The target is a DUF5615 domain-containing protein: MQENQSRKRKVPQSHDAKFLLDENVSNNLRKLLISKGYDTITVQELNKRGTKNSVLQEIARKESRVLLTFDKDFIKFKHVSDNHLILVDIHPLIDENVLPHFEKFLNSFSFDDLKENIVILQKDKIILKKK

The starting binder is a nanobody, numbered sequentially along its chain: QVQLVESGGGSVQAGGSLRLSCAASGYTFGISAVAWFRQAPGKGDERVAVIKTSDGSTNYADSVKGRFTISQDNAKNTVYLQMNSLKPEDTALYYCASINVVSENTRTINWGQGTQVTVSS

Co-folded model of the target and the binder:
């Protein structure tokens, strides 16, 4: 009874979601995710720079990772149906605009919405597009 | 697009009450649910109450059950949060968010800037 409760006293943020970051995602966004305790890898760390979008989606699917991208081409119907995808659509696409909104998203967003939806982050709103 | 404006925040002593308002304007026809969230310094956001506009059903976080009540006035496009028996740990920036149905396949979540609630001991 007591051993089962020791881990519940601290709700870890890293434990529900893992990320795969597309090659154009800034290093500061990677650092933010890591600082929040998320298991985060980049295309560069996998030595997969320049890889086709379909291959990246397959890697994300096989490793149960949320694919985080700035590239709207990932929301093509065929690539989206099998994956958890977050598209950052905040402009201008610079850290000063992206990081505060993404942090607010991480603090309030339920990753369960990714089961049924593509998530698109815009300034001051979230768009949920059904797969 | 929908705009949400919160009001009714302020300072109150422990044991006191406040009523927050979330006034919606713009394209309000598609609003299907409204939630109140709070953000305390150094903490993640907590969803404290939700109301579905279709049937009026509600849900509350355990931390506020029995003390907070969410309600709606459809004629004014306004959702309220009645906060009773306030405690210092209720101190936070309170903001509302709406879920809007745009089409069969598209929903949006929109939020306002928030209203500060400070509860002193």
């Amino acid at each position: 009874m007591q051993e089962n409760q020791s881990r519940k006293r601290k709700v870890p943020q890293s434990h529900d979601a893992k990320f795969l970051l597309d090659e154009n995602v800034s290093n500061n966004l990677r650092k933010l995710l890591i600082s929040k305790g998320y298991d985060t890898i980049t295309v560069q760390e996998l030595n997969k720079r320049g890889t086709k979008n379909s291959v990246l989606q397959e890697i994300a699917r096989k490793e149960s990772r949320v694919l985080l991208t700035f590239d709207k081409d990932f929301i093509k119907f065929k690539h989206v149906s099998d994956n958890h995808l977050i598209l950052v659509d905040i402009h201008p696409l610079i850290d000063e605009n992206v990081l505060p909104h993404f942090e607010k998203f991480l603090n309030s967003f339920s990753f369960d919405d990714l089961k049924e939806n593509i998530v698109i982050l815009q300034k001051d709103k979230i768009i949920l597009k059904k797969k | 697009q929908v705009q949400l404006v919160e009001s009714g925040g302020g300072s109150v002593q422990a044991g006191g009450s406040l009523r927050l308002s979330c006034a919606a304007s713009g394209y309000t026809f598609g609003i299907s649910a409204v939630a109140w969230f709070r953000q305390a310094p150094g903490k993640g956001d907590e969803r404290v109450a939700v109301i579905k506009t279709s049937d009026g059903s509600t849900n509350y976080a355990d931390s506020v059950k029995g003390r907070f009540t969410i309600s709606q006035d459809n004629a004014k496009n306004t959702v309220y949060l009645q906060m009773n028996s306030l405690k210092p740990e209720d101190t936070a920036l309170y903001y509302c968010a709406s879920i809007n149905v745009v089409s069969e396949n598209t929903r949006t979540i929109n939020w306002g800037q928030g209203t500060q609630v400070t509860v002193s001991s």

All structures and changes in binding described here are computed predictions, and none has been checked by experiment.

Does mutating the binder with N105W, T108F and N110W do anything to binding at all? Yes, it is predicted to weaken it greatly. In the parent's CDR3, N105 makes a backbone hydrogen bond with target K130, T108 rests against target I127, and N110 grazes target D124 and K125. The variant has no reliable pose. Three aromatic rings may crowd this stretch, though none can be blamed alone, and the starting design remains the parent.

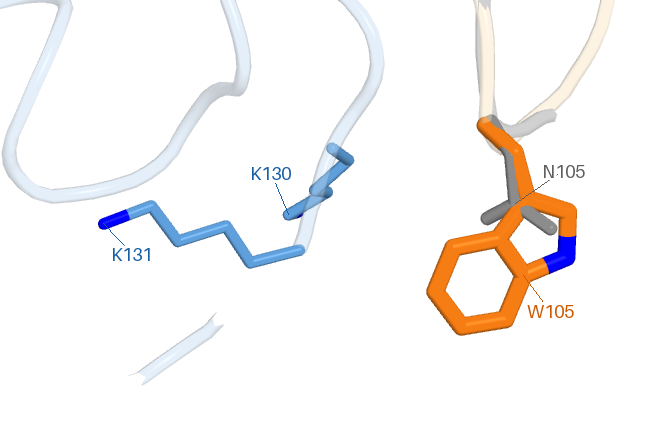
N105W beside target K130 and K131, with the old side chain gray, the new one orange and the target's residues blue. The close-ups each come from a single predicted structure, whose polar contacts are dashed; some don't hold up in repeat predictions, and the text doesn't count them.

Is S32L with S103D and T108P something I'd regret ordering? Probably; predicted binding gets much worse. Binder S32 in CDR1 and S103 in CDR3 have no steady target contact in the parent, while T108 touches target I127. The variant cannot be placed with confidence. Proline restricts the backbone, so it may distort the neighboring hydrogen bonds from binder R107 and I109 to the target's strand.

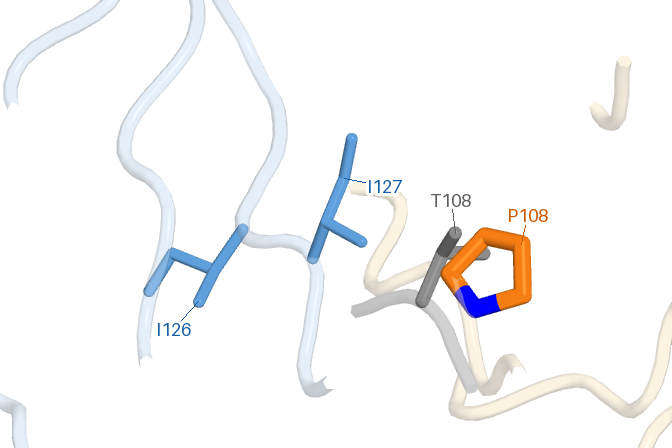
T108P laid onto the parent's pose, with target I126 and I127.

Do R107S, T108F and N110D leave binding intact? No, they are predicted to impair it severely. The parent's R107 pairs its backbone with target L128, T108 lies against target I127, and N110 brushes target D124 and K125. No convincing complex emerges for the variant. Repulsion between the new aspartate and target D124 is one possible cause, and the bulk of phenylalanine is another.

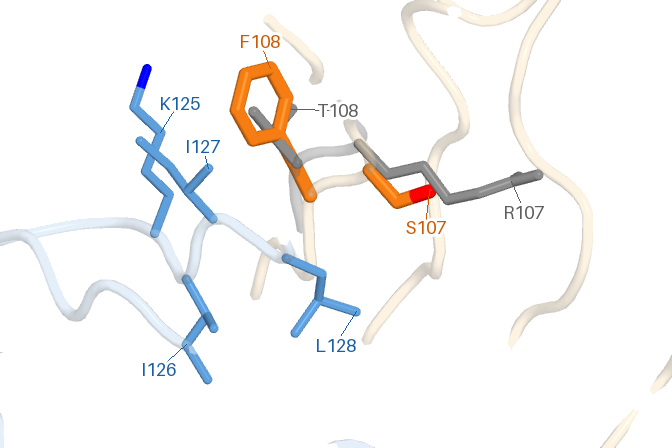
R107S and T108F alongside target K125 through L128.

Does N105Y with T108W have any effect on binding? Yes, modelled binding weakens. The parent meets target K130 through the backbone of N105 and target I127 through T108, but the variant's pose is too uncertain to show what replaces these contacts. Large rings may fit poorly where two backbones run close together.

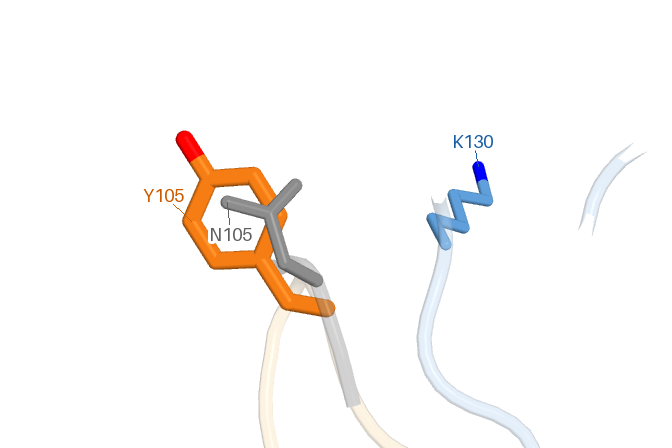
N105Y next to target K130.

Would I regret ordering T106Y with R107Y? Probably; binding is expected to be far worse. In the parent, T106 only skims target I127, L128 and K129, while R107 bonds to the backbone of target L128. Tyrosine could make the same backbone bond in principle, yet the variant finds no dependable pose, perhaps because of the rigid rings or the lost positive charge.

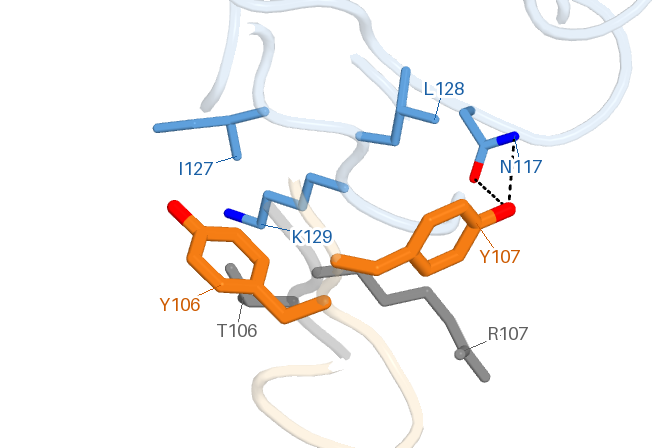
T106Y and R107Y with target N117, I127, L128 and K129.

Does binding survive R107Y and T108V intact? No, the prediction is that it suffers. These binder positions contact target L128 and I127 in the parent, and their new contacts cannot be read from an uncertain pose. Valine is close to threonine in shape, which casts suspicion on the tyrosine without isolating it.

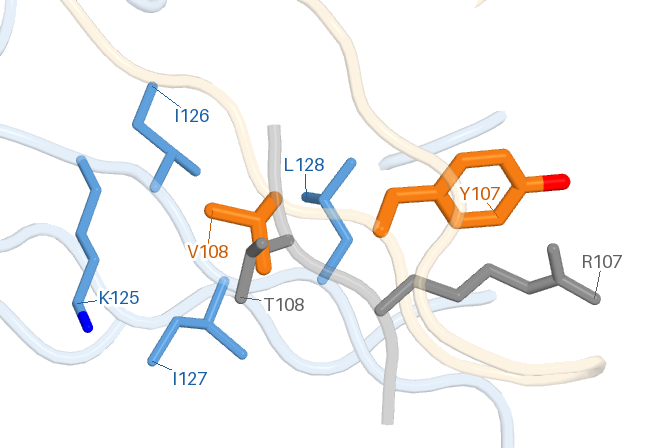
R107Y and T108V beside target K125 through L128.

Do R107K and N110Q change binding at all? Yes, they are predicted to strengthen it. Binder K107 keeps the backbone bond to target L128 and now also packs against that residue, while Q110 settles onto target K125, which asparagine hardly reached. The pose shifts, and binder I109 loses its contact with target L128. Lysine's flexible carbon chain plausibly suits the leucine, and glutamine adds reach, but their contributions cannot be separated. This variant becomes the parent.

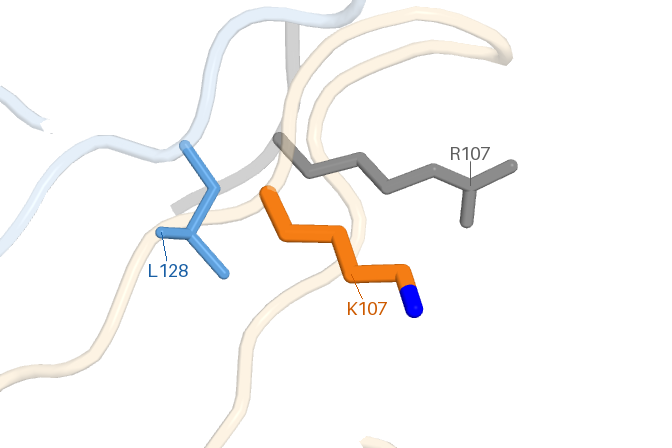
R107K next to target L128.

Is N105G with K107E and I109L an order I'd regret? Probably; computed binding falls sharply. In the new parent, N105, K107 and I109 make backbone bonds to target K130, L128 and I126, respectively, and I109 also touches target F109. With all three replaced, there is no trustworthy pose. Glycine's flexibility and the loss of strand-favoring isoleucine may loosen the pairing, and the charge reversal could add to that.

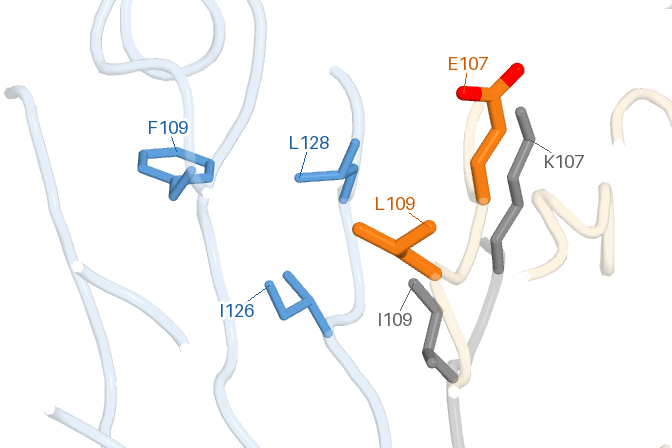
K107E and I109L with target F109, I126 and L128.

Do N105I, T108D and I109H preserve binding? No, predicted binding is much poorer. The parent's N105 holds target K130, T108 meets target I127, and I109 contacts target F109 and I126. The variant's placement is unresolved, but charged aspartate and polar histidine seem poor partners for this hydrophobic patch.

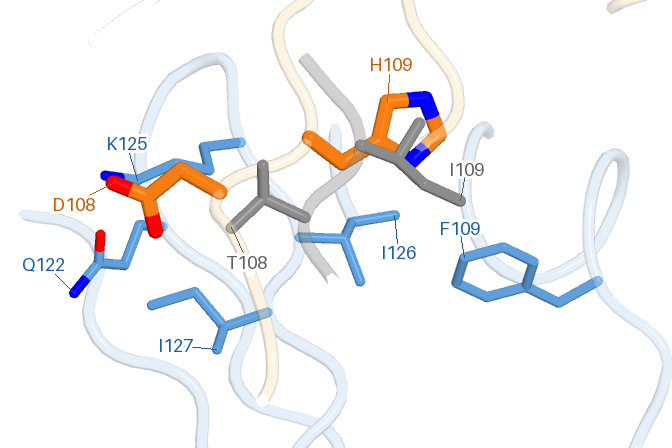
T108D and I109H laid onto the parent's pose, near target F109, I126 and I127.

Do E104W, N105L and T108D make any difference to binding? Yes, they weaken it greatly in the model. The parent's E104 only brushes target K130, whereas N105 bonds to it and T108 sits against target I127. No reliable pose is found. Aspartate beside that isoleucine is again a suspect, although both variants containing it also replace binder N105.

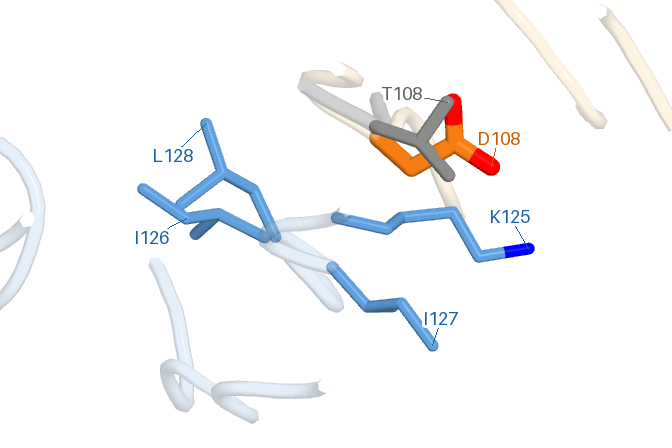
T108D alongside target K125 through L128.

Would ordering T106S with Q110E be cause for regret? Not really; predicted binding is about the same. Binder S106 touches the target as lightly as threonine does, and E110 keeps only a glancing contact with target K125. Packing is also lost between binder D45 and target N107, and between binder T108 and target I127. The contacts do not explain why these losses cost so little. The parent is kept.

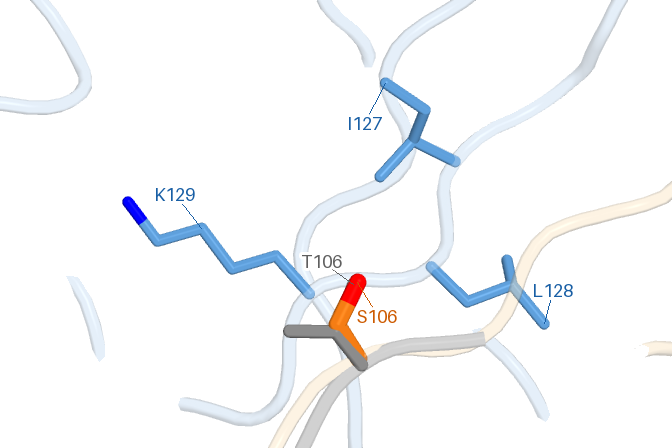
T106S with target I127, L128 and K129.

Do N105Q and T108V leave binding intact? Yes, it is predicted to be essentially untouched. Binder Q105 retains the backbone bond to target K130 but gives up the packing there, and V108 leans on target K125 in place of I127. Both positions appear to accept conservative substitutions, suggesting that threonine's hydroxyl is dispensable. Neither mutation is carried forward.

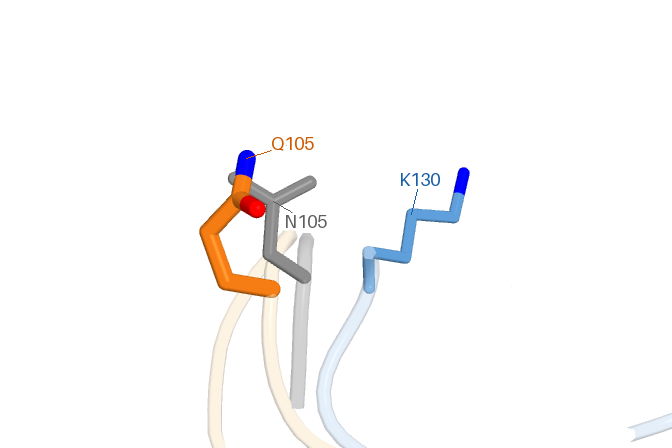
N105Q next to target K130.

Do I99R, T106I and Q110Y do anything to binding? Yes, they are predicted to strengthen it greatly. The parent's I99, in CDR3, has no steady target contact, but R99 forms a salt bridge with target D113. Binder I106 packs against target K129, which threonine only grazed, and Y110 keeps glutamine's contact with target K125. Elsewhere, target S108 gains a contact with binder I109 and loses one with framework F37. The charge pair and nonpolar surface against the lysines' carbon chains could both contribute, so no mutation takes sole credit. All three enter the parent.

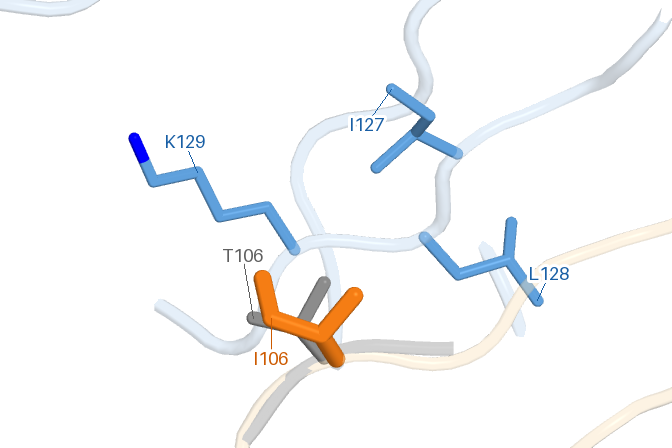
T106I with target I127, L128 and K129.

Is N105D with I106H and K107Q something I'd regret ordering? Probably; modelled binding gets worse. Binder D105 and Q107 preserve the backbone bonds and packing with target K130 and L128. However, H106 lies against target I127 rather than K129, the pose shifts, and binder I109 leaves target S108. Backbone pairing alone seems insufficient to match the parent.

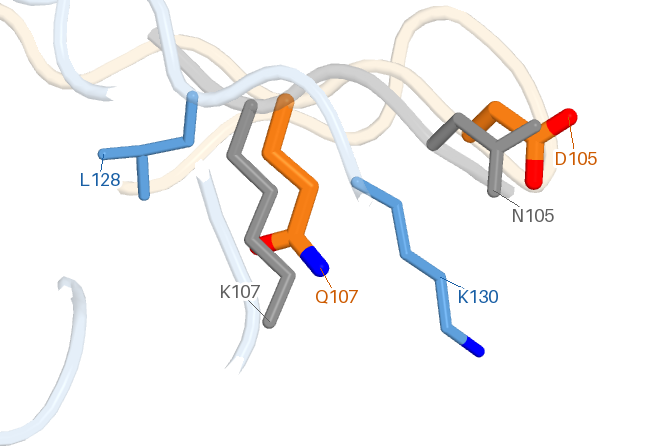
N105D and K107Q with target K130 and L128.

Does binding hold up under R99L and K107R? No, it is expected to drop steeply. Binder L99 cannot keep the salt bridge to target D113 and touches target M1 instead. Binder R107 retains the backbone bond to target L128 but trades packing there for a salt bridge with target E3. In the shifted pose, binder I106 and I109 lose their packing on target K129 and S108. The new charge pair apparently does not make up for these losses.

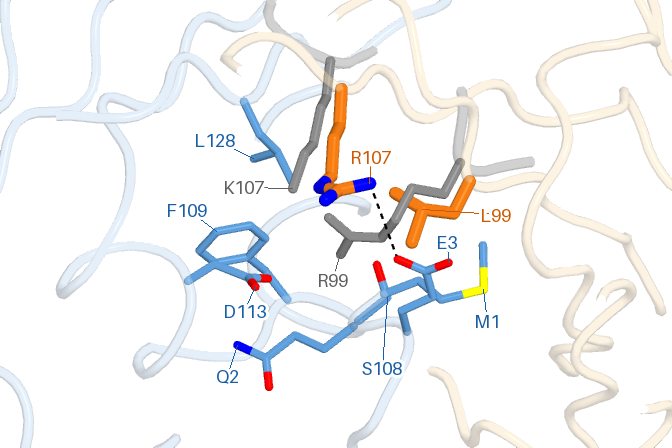
R99L and K107R with target residues including M1, E3, D113 and L128.

Do N105D, T108G and I109L affect binding at all? Yes, predicted binding is far weaker. The parent's N105 bonds to target K130, T108 lightly touches target I126 and I127, and I109 packs against target S108 and I126 while bonding to the latter's backbone. The variant has no dependable pose. Replacing two adjacent beta-branched residues may make the extended backbone harder to maintain.

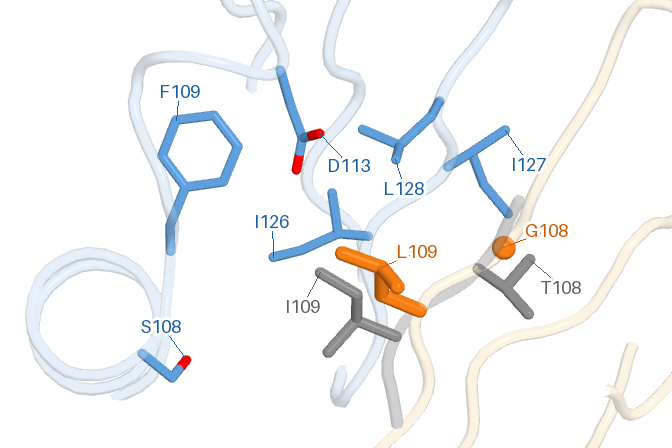
T108G and I109L near target S108, F109, I126 and I127.

Would I be sorry to have ordered R99N, N105G and Y110T? Probably; computed binding is much worse. Binder N99 has no steady contact to replace the salt bridge with target D113. Binder G105 keeps only the backbone bond to target K130, while T110 still meets target K125. Binder I106 and I109 also lose their packing on target K129 and S108. Both variants that remove R99 fare badly, which suggests that its bridge matters, though each carries other mutations.

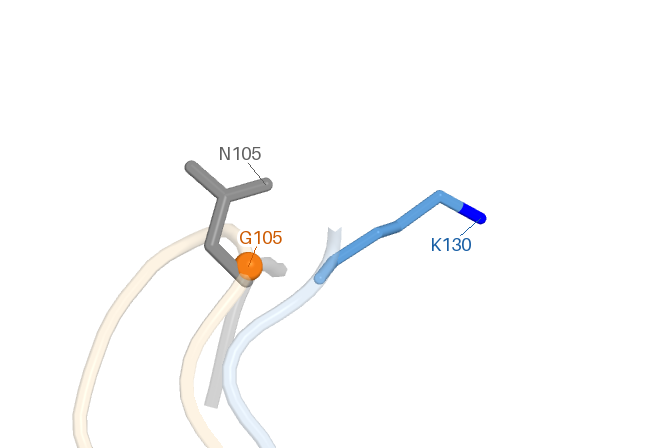
N105G next to target K130.

Do N105Y, K107L and I109T leave binding intact? No, they are predicted to damage it severely. In the parent, these positions both pack against and hydrogen-bond to target K130, L128 and I126, and the variant cannot be placed reliably. Threonine keeps isoleucine's branching but offers less hydrophobic surface, which is one of several possible causes.

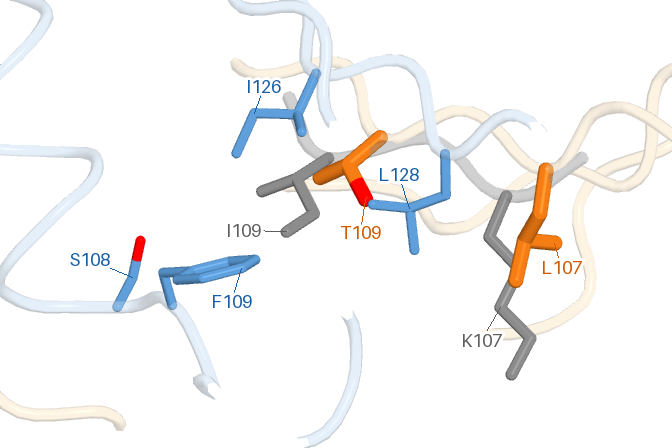
K107L and I109T with target S108, F109, I126 and L128.

The best design overall carries I99R, T106I, R107K and N110Y, and is predicted to bind far better than the start, with a confidently modelled interface: QVQLVESGGGSVQAGGSLRLSCAASGYTFGISAVAWFRQAPGKGDERVAVIKTSDGSTNYADSVKGRFTISQDNAKNTVYLQMNSLKPEDTALYYCASRNVVSENIKTIYWGQGTQVTVSS

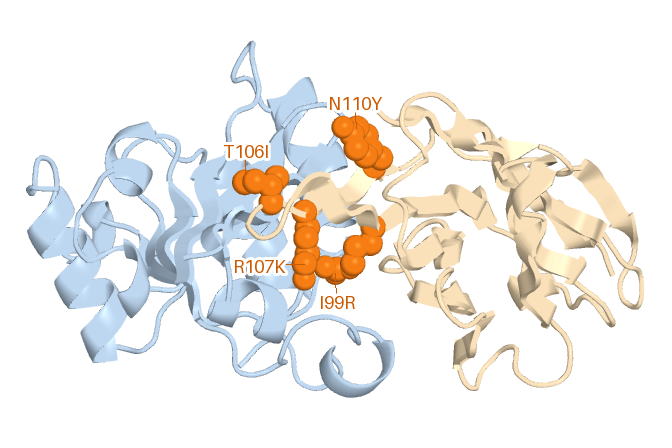
The whole final complex, with the target pale blue, the binder pale orange and the side chains that differ from the start as orange spheres.

The predictions favor a CDR3 that runs along the target's C-terminal strand, with binder positions 105, 107 and 109 bonding to the backbones of target K130, L128 and I126. The preferred side chains are a modest polar one such as asparagine at 105, lysine at 107 and isoleucine at 109, with threonine or valine at 108. They also favor, as a set, arginine at 99 to pair with target D113, and isoleucine at 106 and tyrosine at 110 to lie against target K129 and K125. The binder's framework, unvaried here, completes the interface: F37 and D45 meet target N107, Y95 meets target K104, and W111 covers target K104, K125 and I126.

The predictions disfavor variants that remove binder R99 or I109, put aromatic rings at 105 through 108, or place proline, glycine or aspartate at 108. Because every variant combines mutations, these preferences are inferred from patterns across variants, and no single substitution is tested alone.